Client: Which surface of the target does this antibody Fv cover? The target is an antitoxin VbhA domain-containing protein from Mycobacteriales.

Target: MPGFVVEFNRRTRERRVREFDDPGDAMRMRLQLESERVDGDIEIAALTSKSLETLQRTHSRYFTGKELTAI

Starting design: VH: QVQLVQSGAEVKKPGASVKVSCKASGYNIALHETNWMRQAPGQGLEWMGWIFAKLGLTKYADKFQGRVTFTLDTSISTAYMELSRLRSDDTAVYYCARYNMAEQYFVYWGQGTLVTVSS VL: DVVMTQSPLSLPVTLGQPASISCRSSQSLLHSSGYTYLHWYLQKPGQSPQLLIYKVSNRASGVPDRFSGSGSGTDFTLKISRVEAEDVGVYYCMQASVSPITFGQGTKLEIK

Folding the sequences together gives this model.
């Protein structure tokens, strides 16, 4: 079952979602991002889900704004 | 400023073990994947595996499984690679590097540690 | 494991002239995420590797625009438009699309 990392800006509603084949990789990425985070509006979540479609239904608040495509 | 500083060169005999240290500064080493690579003289780079200390996880390349051990002491921000039952073909420069999980690349590398195995 | 094959292995170049290095993988490097995790490193004499190009064509911070990368699937190219003396070293491609991480055997660039 894949893992996902969601970076979500509470202020702008913008997000970046990253999919991993191994949920363990998602957890490690979350911890790395949290250690580097300086913006208190950024929420970082590591989640497991069968698919992105399922994640969009179960965690819809992350998907109300735009996906960030730039670094 | 992110920096990785490795221990000095070592000369070992076949059958011995070596332990190379990698001291990190500028970040929390326990919350990052520390990878190890080696480079035999005149040869390319070879990935050996990684340690992620916060979760107590390691991964070893199949070639080194059973001979290599990664450890980390968070109190002194230092990762270690120990390679046992050394052979002459283990002569190489050994590198530690911090892995960027999002981009899946290495930017920060230690300076390398030459390990020479000779009889 | 994915085998990464570079050519040429030795590349003598006249200062100011272009250089081109090929990297071929034994299987597609297109990851399920839609990205291709094919990277280029330069190892200057006596130094650790440094990142030049990531995800095929993106220049790393501080890398001059004379360096460019291209390719897809299994075939990738690093180009230097005008070789300078500081470009001497060994160039490696690396893939992280398929576990485990693997490197090309290296291309030694020298000024002739």
């Amino acid at each position: 079952m894949p893992g996902f990392v969601v970076e979500f800006n509470r202020r702008t509603r913008e997000r970046r979602v990253r999919e991993f084949d191994d949920p363990g990789d998602a957890m490690r990425m979350r911890l790395q991002l949290e250690s580097e985070r300086v913006d208190g509006d950024i929420e970082i979540a590591a989640l497991t889900s069968k698919s992105l479609e399922t994640l969009q239904r179960t965690h819809s608040r992350y998907f109300t704004g735009k996906e960030l495509t730039a670094i | 400023q992110v920096q990785l500083v490795q221990s000095g060169a070592e000369v070992k005999k076949p059958g011995a073990s070596v332990k190379v240290s990698c001291k990190a500064s500028g970040y929390n080493i326990a919350l990052h994947e520390t990878n190890w690579m080696r480079q035999a003289p005149g040869q390319g780079l070879e990935w050996m595996g990684w340690i992620f200390a916060k979760l107590g996880l390691t991964k070893y390349a199949d070639k080194f499984q059973g001979r290599v051990t990664f450890t980390l002491d968070t109190s002194i921000s230092t990762a270690y690679m120990e390679l046992s039952r050394l052979r002459s073909d283990d002569t190489a420069v050994y590198y530690c590097a911090r892995y960027n999980m999002a981009e899946q690349y290495f930017v920060y590398w230690g300076q390398g540690t030459l390990v020479t195995v000779s009889s | 494991d994915v085998v990464m094959t570079q050519s040429p292995l030795s590349l003598p170049v006249t200062l100011g002239q272009p250089a081109s290095i090929s990297c071929r993988s034994s299987q597609s490097l297109l990851h399920s995420s839609g990205y291709t995790y094919l990277h280029w490193y330069l190892q200057k004499p006596g130094q650790s590797p440094q990142l030049l190009i990531y995800k095929v064509s993106n220049r790393a911070s501080g890398v001059p625009d004379r360096f460019s990368g291209s390719g897809s699937g299994t075939d990738f190219t690093l180009k230097i438009s005008r070789v300078e003396a500081e470009d001497v070293g060994v160039y490696y491609c690396m893939q992280a699309s398929v576990s485990p991480i693997t490197f090309g055997q290296g291309t030694k660039l020298e000024i002739k």

Consultant: It covers a helix, around target R28, L31 and Q32, and reaches a neighboring strand and loop at R18 and D21. Numbering is sequential along each chain. Every structure and outcome here is a computed prediction, with nothing measured in a lab.

Client: What does heavy-chain L57->V do in CDR-H2?

Consultant: Predicted affinity increases, and this variant becomes the current lead. Both side chains only graze target R28, so the effect may be indirect. Heavy-chain L31 and light-chain H31 gain hydrogen bonds to target Q32 and D21 respectively, while some packing on the helix is lost.

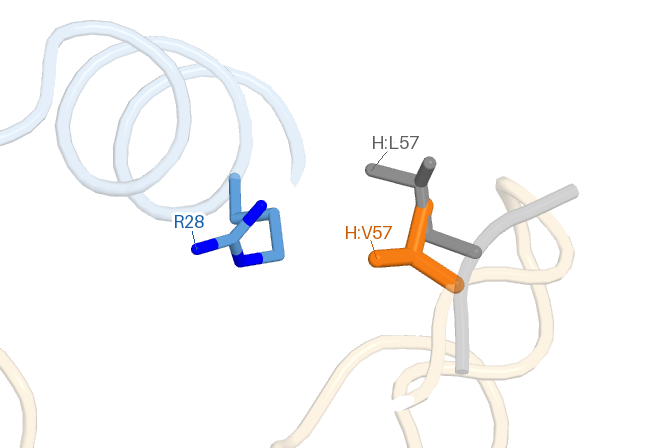
Heavy-chain L57->V beside target R28, with the old side chain gray, the new one orange and target residues blue. Here and below, any dashes link polar atoms that lie close in one sampled model; the text goes by what most predictions agree on, which may be fewer bonds.

Client: And heavy-chain E33->Q, in CDR-H1?

Consultant: It is predicted to destabilize the complex severely. Glutamate forms a salt bridge with target R28, despite lying near the like charge of D25. With glutamine, the antibody cannot be placed reliably. The two are similar in size, which suggests that the charge matters.

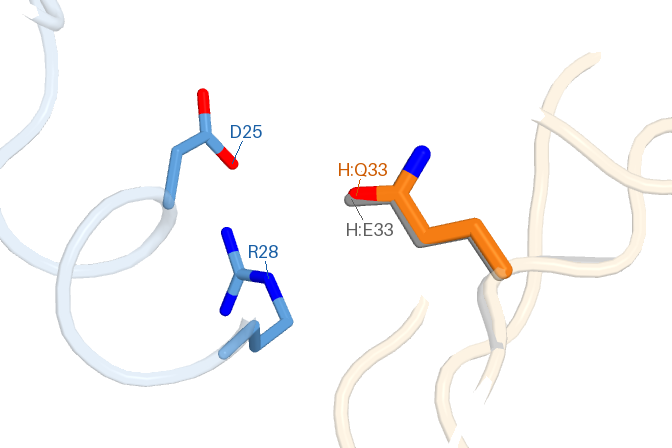
Heavy-chain E33->Q with target D25 and R28.

Client: How does heavy-chain F52->Q fare in CDR-H2?

Consultant: Predicted affinity decreases. The ring rests against target R28, whereas glutamine just brushes target L31. The antibody shifts, gaining contacts with target S35 and L31 but losing some with Q32. A polar amide is probably a poor substitute for that flat surface.

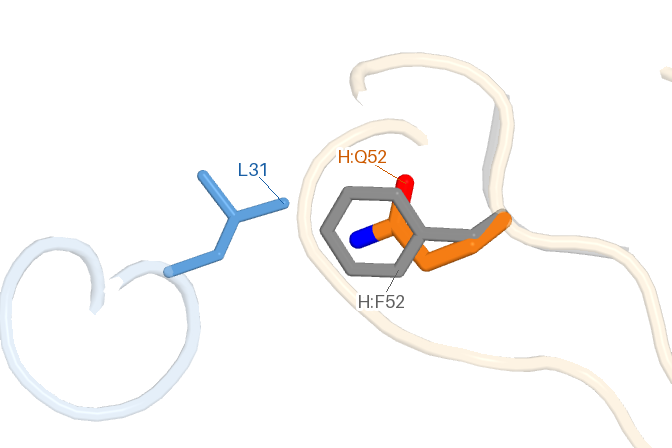
Heavy-chain F52->Q near target L31, with the old binder laid onto the new pose.

Client: What about heavy-chain M101->L, in CDR-H3?

Consultant: Predicted affinity holds about level, so methionine stays. Both residues lie against target D25, R28 and M29, as fits hydrophobic side chains of similar size, although heavy-chain H32 loses its contact with target Q32.

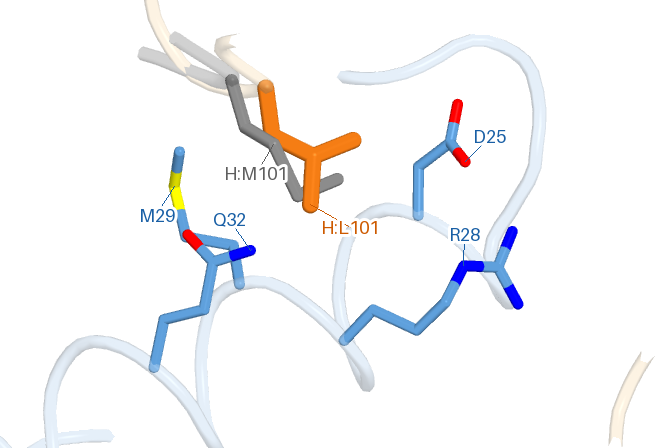
Heavy-chain M101->L among target D25, R28, M29 and Q32.

Client: Suppose the replacement is heavy-chain F52->W.

Consultant: Predicted affinity decreases sharply. Phenylalanine sits on target R28, but tryptophan yields no dependable arrangement of the complex. The larger ring may not fit there.

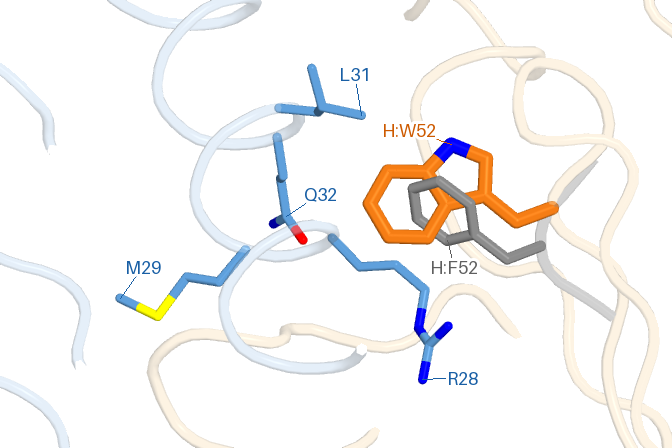
Heavy-chain F52->W with target R28, M29, L31 and Q32.

Client: What comes of pairing heavy-chain M101->D with light-chain S32->T, in CDR-L1?

Consultant: The pair is predicted to destabilize the complex greatly, leaving its geometry uncertain. In the current lead, the methionine lies along the helix and the serine hydrogen-bonds to target E19. Aspartate could be repelled by target D25, but the two effects cannot be separated.

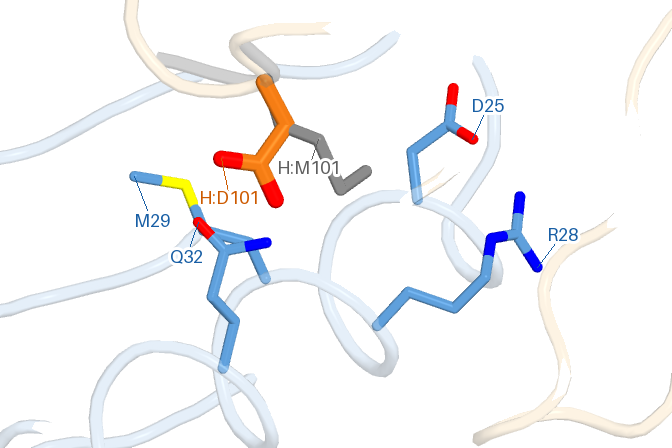
Heavy-chain M101->D laid onto the earlier pose, with target D25, R28, M29 and Q32.

Client: And heavy-chain W50->L, in CDR-H2, with light-chain S32->N?

Consultant: Predicted affinity decreases steeply, and no trustworthy placement emerges. Leucine may lose the broad contact that tryptophan makes with target R28, or asparagine may upset the serine's bond to target E19. Either or both could be responsible.

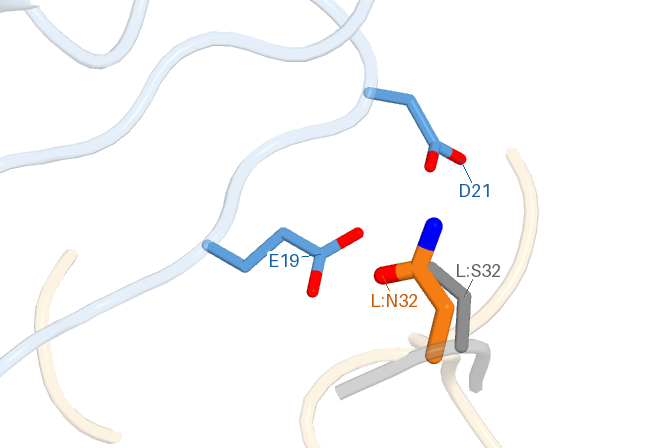
Light-chain S32->N laid onto the earlier pose, with target E19 and D21.

Client: What happens with heavy-chain H32->I, in CDR-H1?

Consultant: It is predicted to destabilize the complex. Isoleucine contacts target Q32 as histidine does, but the backbone hydrogen bond from heavy-chain L31 to that glutamine disappears. The branched side chain may alter how the loop sits.

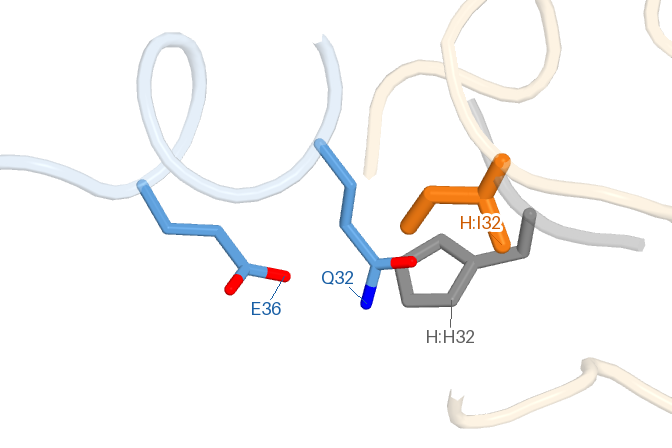
Heavy-chain H32->I with target Q32 and E36.

Client: How about light-chain K55->E, in CDR-L2?

Consultant: This replacement is predicted to stabilize the complex, and it joins heavy-chain V57 in the current lead. Neither residue touches the target consistently, so direct contacts do not explain it. Elsewhere, heavy-chain L31, M101 and A102 gain packing on target S35, Q32 and M29 respectively, while heavy-chain L31 loses its backbone hydrogen bond. The charge reversal may subtly reseat the antibody.

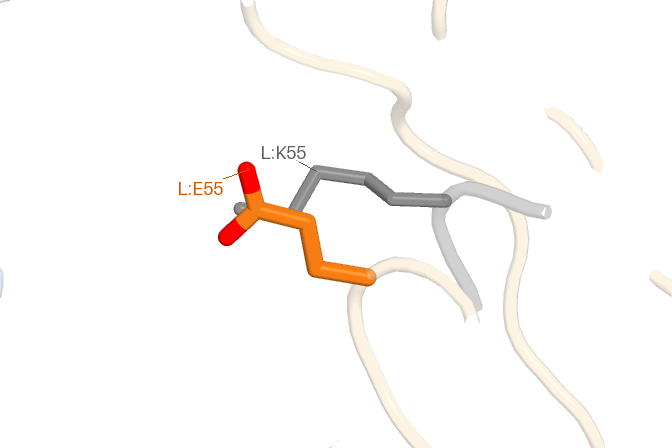
Light-chain K55->E, with no target residue close enough to be drawn.

Client: On that background, what does heavy-chain M101->T do?

Consultant: Predicted affinity decreases. Methionine spans target D25, R28, M29 and Q32, with a backbone hydrogen bond to Q32, while threonine meets only target F20 and M29. It seems too short to cover this stretch of helix.

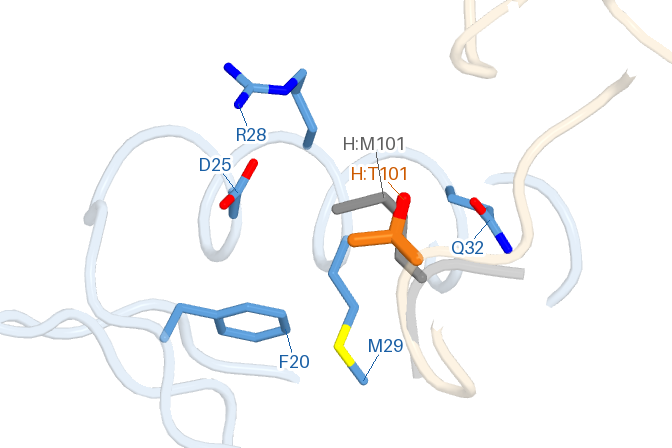
Heavy-chain M101->T with target F20, D25, R28, M29 and Q32.

Client: And light-chain Y35->L, in CDR-L1?

Consultant: There is little change in predicted affinity, and tyrosine is kept. Leucine preserves the packing against target R18 but cannot make tyrosine's hydrogen bond to it, which suggests that this bond adds little.

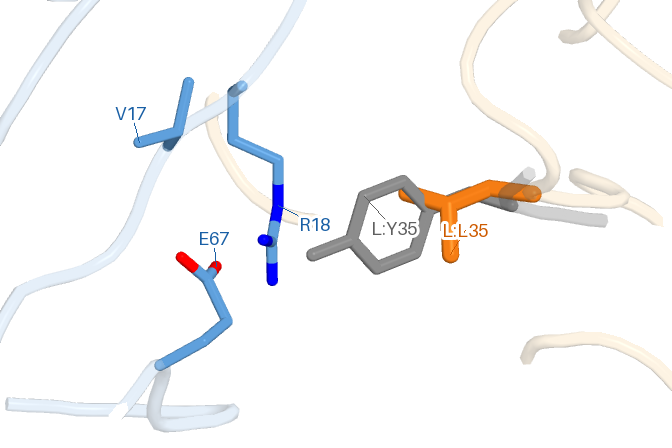
Light-chain Y35->L with target V17, R18 and E67.

Client: What if heavy-chain V57->L comes with heavy-chain Q104->R, in CDR-H3?

Consultant: Predicted affinity stays much the same, and neither is carried forward. Glutamine skims target F20, whereas arginine packs against it and hydrogen-bonds to the backbone of target E19. Leucine regains a faint touch on target R28. Since valine is favored over leucine earlier, opposing effects might cancel here.

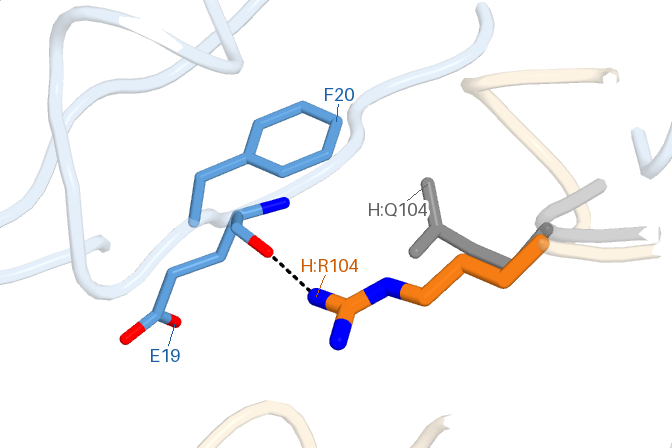
Heavy-chain Q104->R with target E19 and F20.

Client: How does heavy-chain M101->L behave now that light-chain E55 is present?

Consultant: Again the predicted stability is about unchanged, and methionine remains. Leucine keeps the contacts with target D25, R28 and M29 but drops those with Q32, so covering the first three appears to matter more.

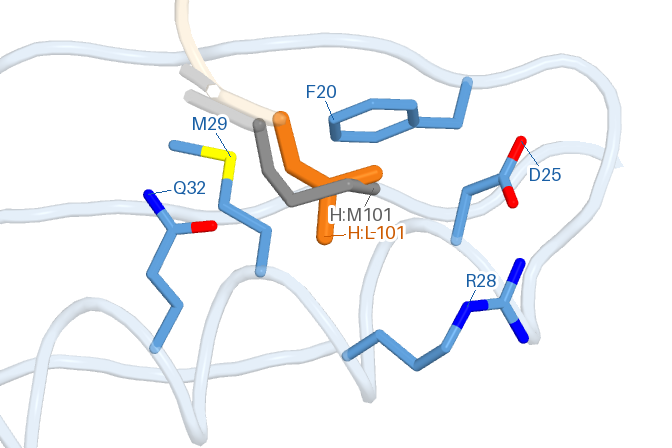
Heavy-chain M101->L with target F20, D25, R28, M29 and Q32.

Client: And heavy-chain F52->W in this setting?

Consultant: Once more it is predicted to destabilize the complex badly. Phenylalanine now contacts both target R28 and L31, while the tryptophan variant has no credible docked position. Together with the glutamine result, this points to a site that needs a ring of limited size.

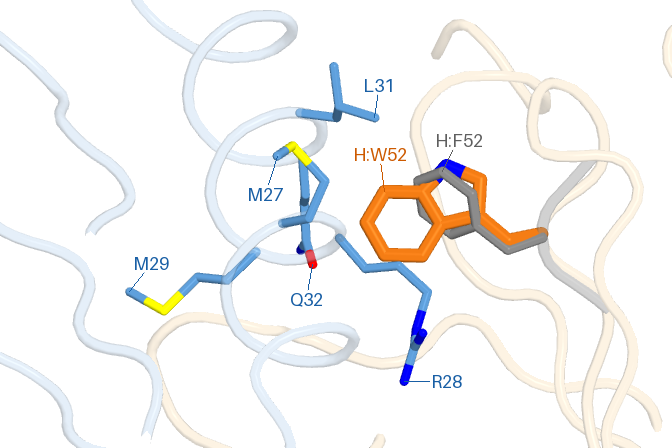
Heavy-chain F52->W laid onto the earlier pose, with target M27, R28, M29, L31 and Q32.

Client: What about heavy-chain L31->F, in CDR-H1, with heavy-chain E103->T, in CDR-H3?

Consultant: Predicted affinity increases greatly, and both enter the current lead. Leucine contacts target S35, and phenylalanine reaches target L31 as well. Threonine gives up glutamate's salt bridges with target R16 and R18, scarcely touching the latter. Heavy-chain L55 gains packing on target M27, and target Q32 gains a hydrogen bond from heavy-chain N100 while losing packing from heavy-chain M101. Wider hydrophobic coverage is a plausible reason, but neither replacement can be credited alone.

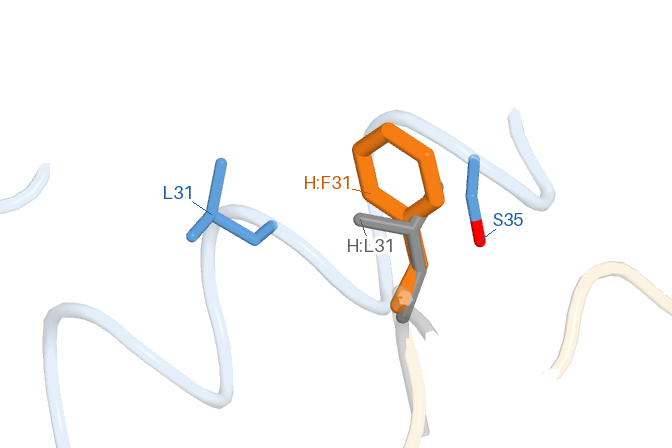
Heavy-chain L31->F with target L31 and S35.

Client: How does heavy-chain L55->F fare in CDR-H2?

Consultant: There is a large decrease in predicted affinity, so leucine stays. Phenylalanine keeps the contacts with target M27 and L31 and adds R28, and heavy-chain K54 and M101 gain packing too. These contacts do not explain the loss, though the ring might crowd the residues around target R28.

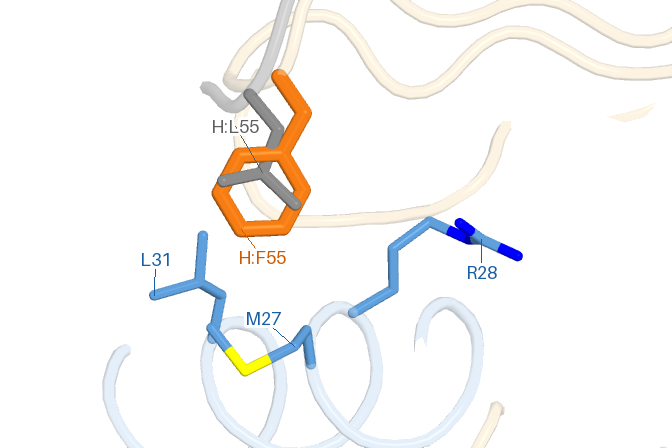
Heavy-chain L55->F with target M27, R28 and L31.

Client: Which design ranks highest overall?

Consultant: The one with heavy-chain L31->F, L57->V and E103->T, plus light-chain K55->E. Its predicted affinity is far above that of the start, and its interface is modelled with confidence.

Final design: VH: QVQLVQSGAEVKKPGASVKVSCKASGYNIAFHETNWMRQAPGQGLEWMGWIFAKLGVTKYADKFQGRVTFTLDTSISTAYMELSRLRSDDTAVYYCARYNMATQYFVYWGQGTLVTVSS VL: DVVMTQSPLSLPVTLGQPASISCRSSQSLLHSSGYTYLHWYLQKPGQSPQLLIYEVSNRASGVPDRFSGSGSGTDFTLKISRVEAEDVGVYYCMQASVSPITFGQGTKLEIK

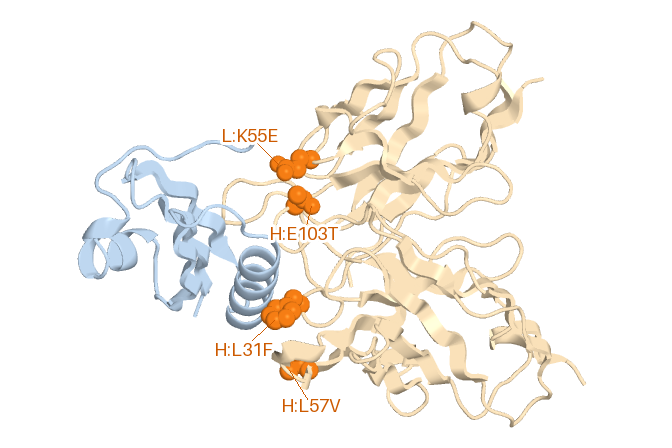
The whole final complex, with the target pale blue, the binder pale orange and side chains that differ from the start as orange spheres.

Client: So what does this target want from a binder?

Consultant: The predictions favor surrounding target R28 with a negative charge at heavy-chain 33 and phenylalanine at heavy-chain 52, alongside heavy-chain W50, which is never varied alone. Along the helix, they favor methionine or leucine at heavy-chain 101, leucine at heavy-chain 55 and histidine at heavy-chain 32. Heavy-chain F31 and T103 are favored as a pair, while heavy-chain V57 and light-chain E55 seem to help indirectly. Against target R18, either tyrosine or leucine serves at light-chain 35.

On the heavy chain, they argue against neutralizing E33, placing a short polar residue at 101, using glutamine or tryptophan at 52, or enlarging L55 to phenylalanine. Around target R28, matching size and charge appears to count for more than adding contacts.